Substitutions in a minibinder against a Nudix hydrolase domain protein

The target is a Nudix hydrolase domain-containing protein from Actinomycetes, and the sequence used may cover only one domain. Its binding site spans strands, loops and a helical segment, combining a partly aromatic patch, a cluster of glutamates and several basic side chains.

Target sequence: MHLIPVVYVVFRREDRILLQQRRGTGFMDGHWASGAAGHVEAGETVHQAACREAFEELGMSIEPDGLEPLAVLHRAPNRVDFFFQCTSWSGQPKLMEPDKAAELQWFDLKALPSPVVPHELHVLGQLCSGVPGIGSFGDFTPPAGLD

Starting binder, 94 residues: SLTVPEQLRKLQEDGADVRQDVAELAAEVPEVPPSELPEAAFDIEQLEKHIKRLMRQANRHPDNPQFQAQYRKLKQLQQKAARVRAHIARRRNQ

The predicted pose of the binder on its target:
């Protein structure tokens, strides 16, 4: 089994977060998703991947030390999701890949749109706690009996 | 910052890595459970984005034959990735 690391950046300004609505990707199209997300590539740290995705998708420049840990999800069947919160950046957010997202908007955490990508919604529900956690998401089938 | 020879070596290495990832996904698609096909679609999209980025890096040196050879290899890989995406889509319609 090969685990696939994925990074997510949740941009936050007070009690508002930046979401993009997926379009044309084949994954959860029509759902609202985190501001930036993507695979960690060979030779990158999770922080480097997060900064790269923020710039490529939104035109936003962030420093690695400005990424606050928010959660790590072991997501079925073979994903490891690294979620960061980010409250400091330069550049004004805009859709740099408009064929892959329909809208980009700020939402109040108490009034999130519907639908949101389910595993991302799961993490967004933890923002009020402020405590980074390691969790699981999705359906895991236990290994066959050891006896 | 990288020298031009270092940029070429990195491009060659990154190209080989993404080629391997496309090949692995292509081999897995026939066996992917239907419930996991949307995630396979996410994966091929990420690989296509990576390929496009490498093609842009290659085109920073449009008069350099070694970079343009890499661009041509990446273009062929882009076409293979598009066929993998189409295969995933066909399975999802079943």
């Amino acid at each position: 089994m090969h685990l696939i690391p994925v990074v997510y950046v949740v941009f936050r300004r007070e009690d508002r977060i930046l979401l993009q609505q997926r379009r044309g990707t084949g994954f959860m199209d029509g759902h609202w998703a985190s501001g930036a997300a993507g695979h960690v590539e060979a030779g990158e740290t999770v922080h480097q991947a997060a900064c790269r995705e923020a710039f490529e998708e939104l035109g936003m420049s962030i420093e690695p030390d400005g990424l606050e840990p928010l959660a790590v999800l072991h997501r079925a069947p073979n994903r490891v999701d690294f979620f960061f919160q980010c409250t400091s950046w330069s550049g004004q957010p805009k859709l740099m890949e408009p064929d892959k997202a329909a809208e980009l908007q700020w939402f109040d955490l108490k009034a999130l749109p519907s639908p949101v990508v389910p595993h991302e919604l799961h993490v967004l529900g933890q923002l009020c706690s402020g405590v980074p956690g390691i969790g699981s998401f999705g359906d895991f089938t236990p290994p066959a009996g050891l006896d | 910052s990288l020298t031009v020879p270092e940029q070429l070596r990195k491009l060659q290495e990154d190209g080989a890595d993404v080629r391997q990832d496309v090949a692995e996904l292509a081999a897995e698609v026939p066996e992917v459970p239907p419930s996991e096909l949307p995630e396979a679609a996410f994966d091929i999209e990420q690989l296509e984005k990576h390929i496009k980025r490498l093609m842009r890096q290659a085109n920073r040196h449009p008069d350099n034959p070694q970079f343009q050879a890499q661009y041509r290899k990446l273009k062929q890989l882009q076409q293979k990735a598009a066929r993998v995406r189409a295969h995933i889509a066909r399975r999802r319609n079943q």

All structures here are computed, and each statement about binding rests on a prediction of the interface, not on a measurement.

The binder meets the site mainly through its second helix, which holds every substituted position unless another helix is named. Each mutant is built from, and compared with, the template, meaning the best design up to that point.

(1) P38F replaces binder Pro38, which only grazes target Gly26 and Phe27. Predicted affinity decreases sharply, and the starting design remains the template. The mutant cannot be placed reliably on the target, so its contacts are unknown. A phenyl ring may be too bulky beside this target loop, or proline may help shape the binder's backbone here.

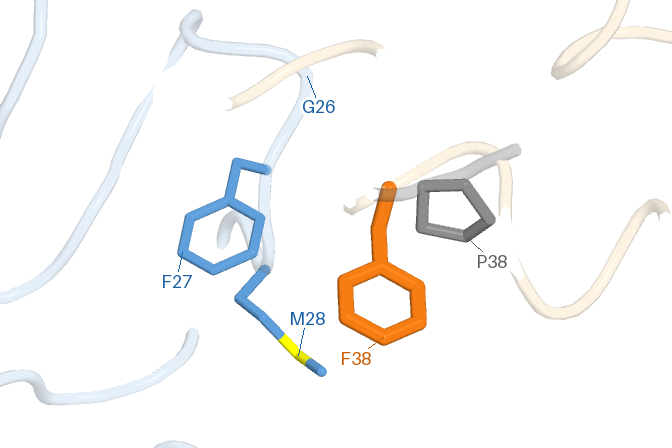
P38F beside target Gly26, Phe27 and Met28, with the old side chain in gray, the new one in orange and target residues in blue. Each close-up shows one of several predicted models, with close polar atoms joined by dashes; the text follows the consensus of the predictions, so the two can differ.

(2) P38D/M55K changes the same proline along with binder Met55, which has no persistent contact with the target. This mutant is a poorer predicted binder and is set aside. Its binding geometry is uncertain, and the two effects cannot be separated, although the result fits a preference for proline at position 38.

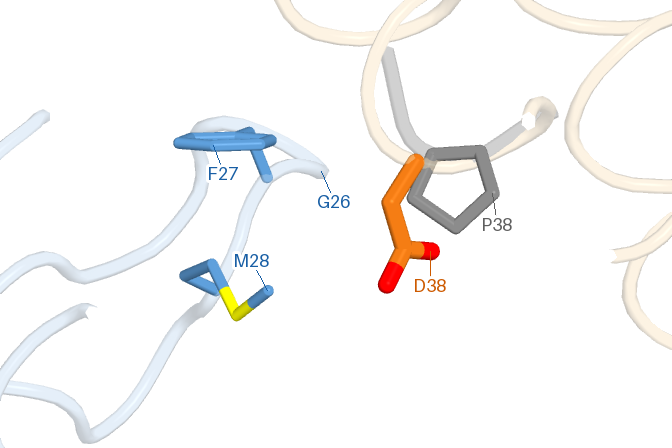
P38D near target Gly26, Phe27 and Met28.

(3) E36L removes the charge of binder Glu36, which rests against target Pro77. Predicted affinity is essentially unchanged, and the template keeps its glutamate. Leu36 lies against the same proline, suggesting that this contact needs only some side-chain hydrocarbon, which both residues supply.

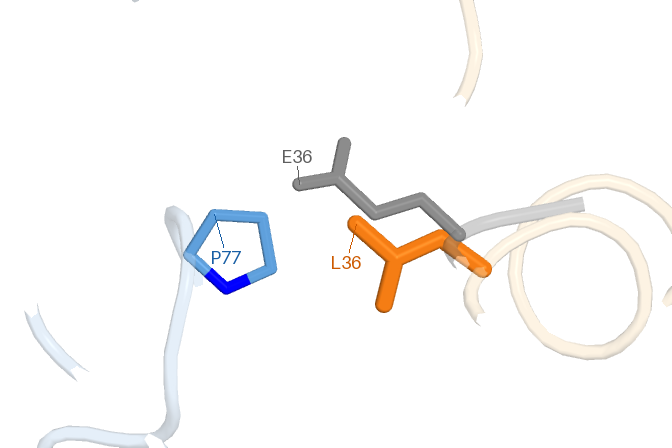
E36L next to target Pro77.

(4) K49Y/R92T alters binder Lys49, which forms salt bridges with target Glu53, Glu57 and Glu97, and binder Arg92, which reaches from the third helix to hydrogen-bond with the backbone of target Gly26. The mutant underperforms badly in silico and is dropped. No dependable model of the complex emerges. Losing a positive charge amid the glutamates is a plausible cause, but the substitution at 92 may contribute.

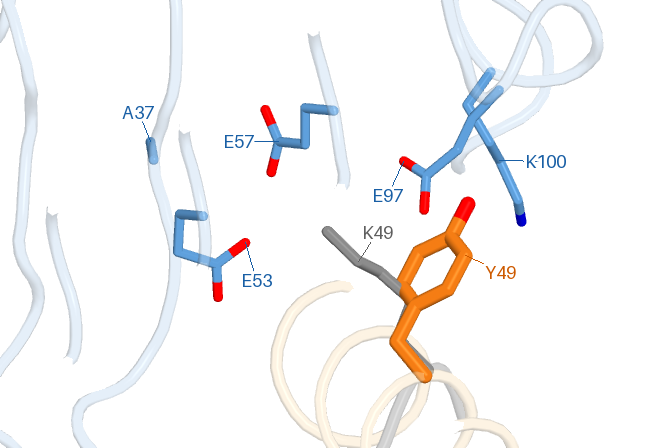
K49Y among target Glu53, Glu57, Glu97 and Lys100.

(5) F42Y adds a hydroxyl to binder Phe42, whose ring nestles against target Val6, Phe27 and His39. The result is a much poorer predicted binder, so phenylalanine stays. The tyrosine's contacts cannot be assigned with confidence. The patch probably has no room for the extra oxygen, or offers no hydrogen bond to repay the cost of taking it out of water.

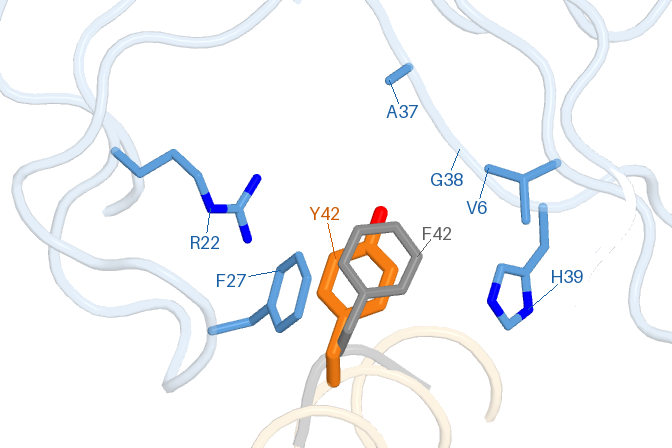
F42Y with target Val6, Phe27, His39 and neighboring residues.

(6) R53K replaces binder Arg53, which pairs with target Glu41 and Glu56 while lying against the similarly charged target Arg52. Predicted affinity decreases steeply, and arginine is retained. The mutant has no well-defined bound position. Since lysine is also positive, charge alone seems insufficient: arginine's longer reach and flat guanidinium group may be needed to span the glutamates and pack against another arginine.

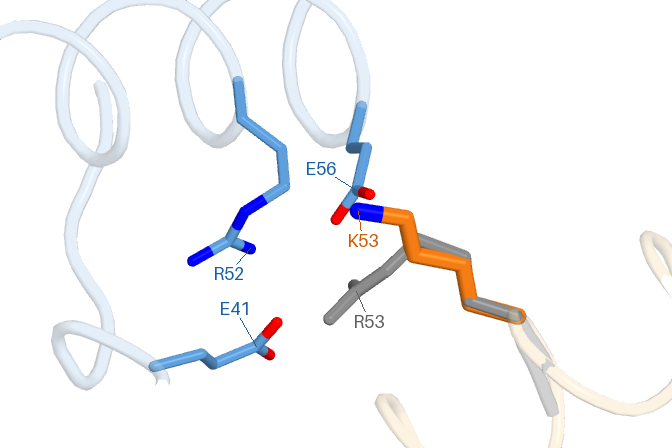
R53K laid onto the template's pose, with target Glu41, Arg52 and Glu56.

(7) A41L/Q46S enlarges binder Ala41, which touches target Gly26, and shortens binder Gln46, which lies along target Gly38 and His39 and hydrogen-bonds to the histidine's backbone. In silico the pair underperforms by a wide margin, and neither substitution is kept. The modelled complex is too uncertain to read. Leucine could crowd the target loop, serine could fall short of the backbone, or both.

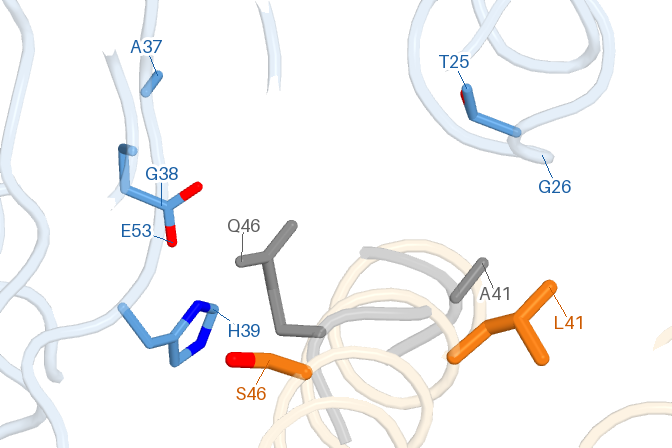
A41L/Q46S with target Thr25, Gly26, Gly38 and His39.

(8) D43P replaces binder Asp43, which touches and hydrogen-bonds to target His39 and forms a salt bridge with target Arg79. This is a far poorer predicted binder, and the template stands. No trustworthy placement is obtained. Proline lacks both the carboxylate and the backbone NH used within a helix, so it probably forfeits the polar contacts and may distort the binding helix too.

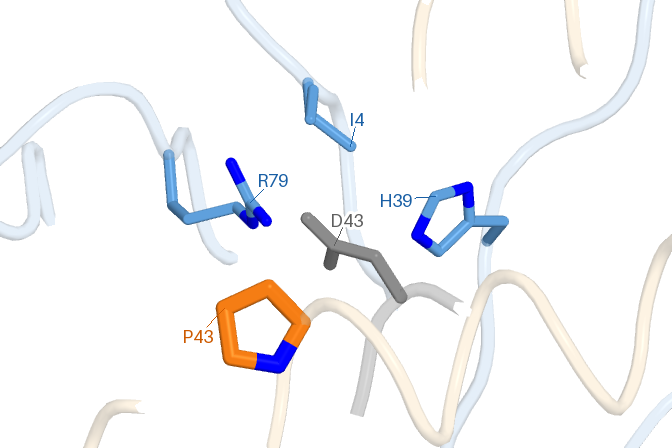
D43P near target Ile4, His39 and Arg79.

(9) E39W puts tryptophan in place of binder Glu39, which forms salt bridges with target Arg75 and Arg79 and leans on target Phe27. A large decrease in predicted affinity follows, and the mutant is discarded. How it would sit on the target is unclear. A bulky, neutral ring is likely a weak replacement for an acid facing arginines.

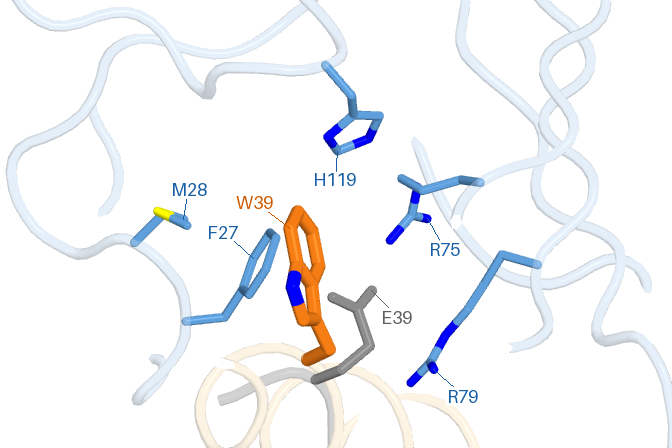
E39W with target Phe27, Arg75, Arg79 and neighboring residues.

(10) E45D shortens binder Glu45, which forms a salt bridge with target Arg22 and contacts target Thr25 and Lys100. Predicted affinity increases greatly, and this mutant becomes the template. Asp45 gives up the contacts with Arg22 and Thr25, stays against Lys100 and now forms a salt bridge with it. The charge is the same, so the gain probably comes from geometry: the shorter, less flexible acid may meet the lysine in a way that lets the helix seat more easily.

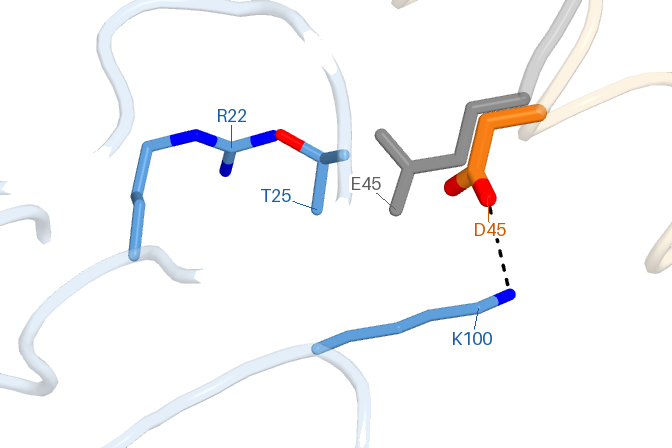
E45D with target Arg22, Thr25 and Lys100.

(11) D17H/E39D changes binder Asp17, which touches target Ala42 from the first helix, and binder Glu39, the partner of target Phe27, Arg75 and Arg79. The mutant is a better predicted binder, and both substitutions join E45D in the template. His17 still touches Ala42. Asp39 keeps the salt bridge to Arg75 and packing against Arg79, but loses the Arg79 salt bridge and the Phe27 contact. These contacts do not explain the gain, and neither substitution can be credited alone.

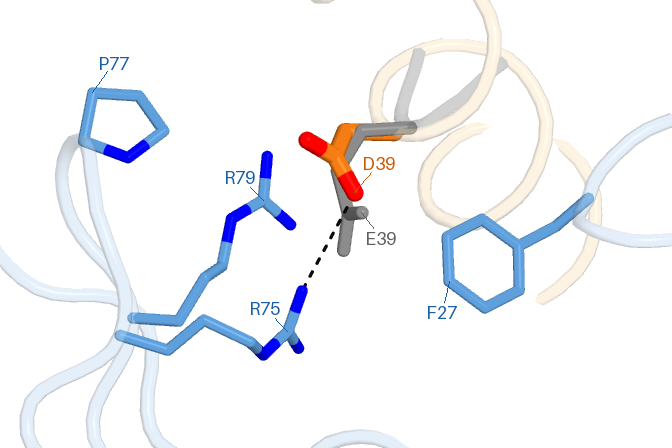
E39D with target Phe27, Arg75, Pro77 and Arg79.

(12) L47Y/R92Q replaces binder Leu47, which makes no lasting target contact, and binder Arg92, the third-helix residue hydrogen-bonded to the backbone of target Gly26. The mutant outperforms the template in silico and takes its place. Tyr47 now lies against target His39, Gln92 preserves the backbone hydrogen bond, and binder Pro38 settles against target Phe27. The added packing may account for the gain, though the substitutions are not tested separately. The bond to Gly26 evidently does not require a charged donor.

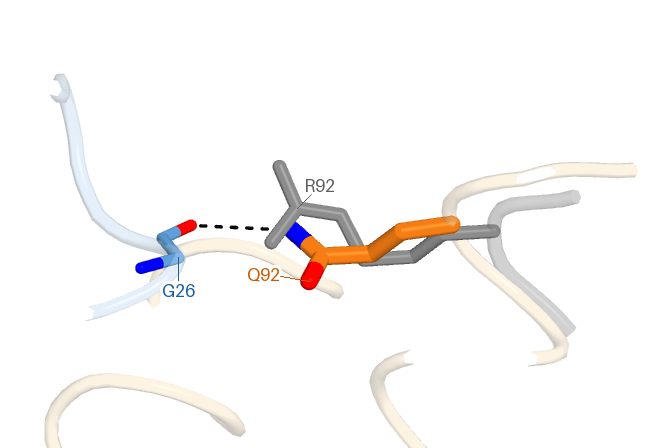
R92Q beside target Gly26.

(13) Y47M/K49T exchanges binder Tyr47, which contacts target His39, and binder Lys49, which in this template pairs with target Glu53, Glu56, Glu57 and Glu97. Predicted affinity decreases, leaving the template as it is. Met47 has no stable target contact, while Thr49 trades the salt bridges for a hydrogen bond to target Lys100. As in mutant 4, leaving the acidic cluster without its lysine is probably costly, but the lost ring contact may also matter.

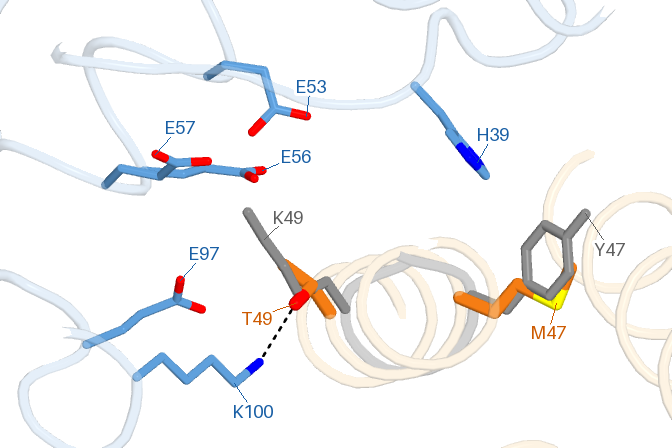
Y47M/K49T with target His39, Glu53, Glu56, Glu57, Glu97 and Lys100.

(14) P38T/R53Y replaces binder Pro38, now resting on target Phe27, and binder Arg53, which links target Glu41 and Glu56 alongside target Arg52. The combination is a much poorer predicted binder and is not carried forward. Thr38 only brushes target Gly26 and Phe27, and Tyr53 makes marginal contact with Glu56, with the salt bridges gone. Both positions are sensitive when changed alone in mutants 1 and 6, so both may contribute here.

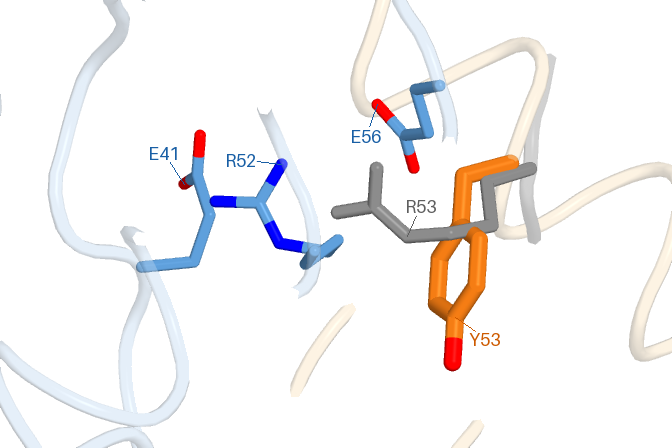
R53Y with target Glu41, Arg52 and Glu56.

(15) P38V/Q46N changes binder Pro38, next to target Phe27, and binder Gln46, which contacts target Gly38 and His39 and bonds to the latter's backbone. The mutant underperforms in silico, and the template is retained. Val38 still meets Phe27, and Asn46 keeps both the packing and the hydrogen bond with His39 but loses Gly38. The shorter amide may fit the strand less closely, or valine may fail to reproduce proline's backbone constraint.

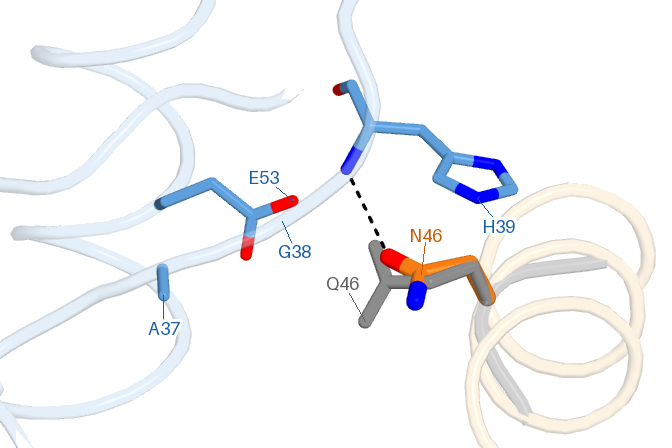
Q46N with target Ala37, Gly38, His39 and Glu53.

(16) E36L/D39W replaces binder Glu36, which touches target Pro77, and binder Asp39, which pairs with target Arg75 and rests against target Arg79. Predicted affinity decreases, and neither substitution is adopted. Leu36 maintains the proline contact, while Trp39 lies against target Phe27 and Arg75 with no salt bridge. Because E36L alone is neutral in the starting design and tryptophan at 39 is unfavorable there, loss of the acid at 39 is the likelier cause.

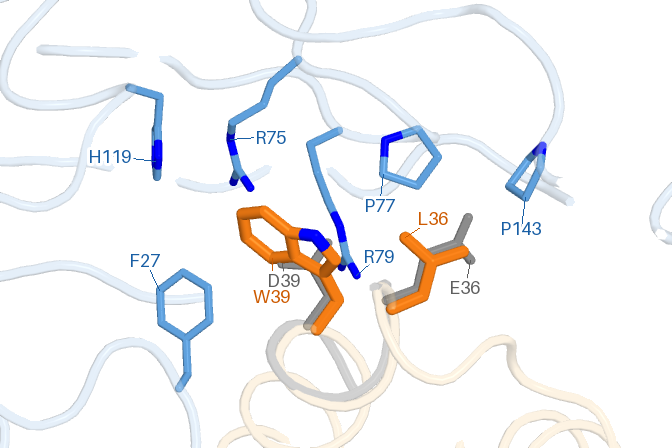
E36L/D39W with target Phe27, Arg75, Pro77 and Arg79.

The best design of the series is mutant 12, which carries D17H/E39D/E45D/L47Y/R92Q. It is a far better predicted binder than the starting design, and its interface is modelled with confidence.

Final sequence: SLTVPEQLRKLQEDGAHVRQDVAELAAEVPEVPPSELPDAAFDIDQYEKHIKRLMRQANRHPDNPQFQAQYRKLKQLQQKAARVRAHIARRQNQ

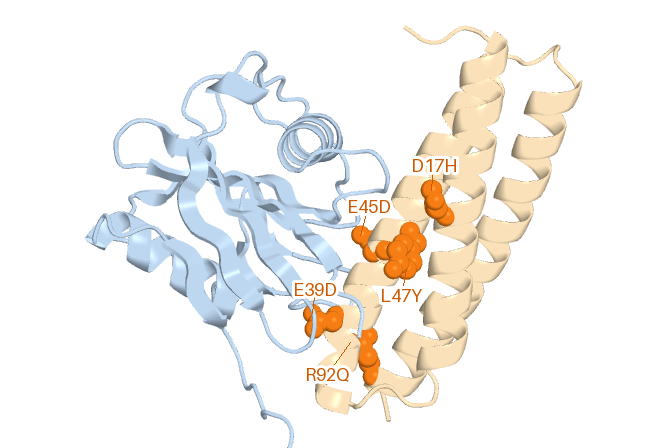
The whole final complex, with the target in pale blue, the binder in pale orange and side chains that differ from the start as orange spheres.

The predictions favor a binder that lays one helix across the site, with close packing in the middle and complementary charges around it. At the center they favor binder Phe42 against target Val6, Phe27 and His39, and binder Asp43 between target His39 and Arg79. Toward the target's glutamates they favor positive side chains: arginine specifically at binder position 53 and, judging from paired substitutions, lysine at 49. Toward the target's basic residues they favor short acids, most clearly binder Asp45 facing target Lys100, with binder Asp39 facing target Arg75. Proline is preferred at binder position 38, beside target Phe27.

With support only from paired substitutions, the favored binder also has a small Ala41, a Gln46 long enough to lie along the target strand, an aromatic Tyr47 against target His39, and His17 and Gln92 making contacts from the flanking helices. Binder position 36 accepts either glutamate or leucine. The predictions disfavor large aromatics at binder positions 38 and 39, a ring hydroxyl at 42, proline at 43 and lysine at 53, as well as mutants that remove the positive charge at 49 or 53.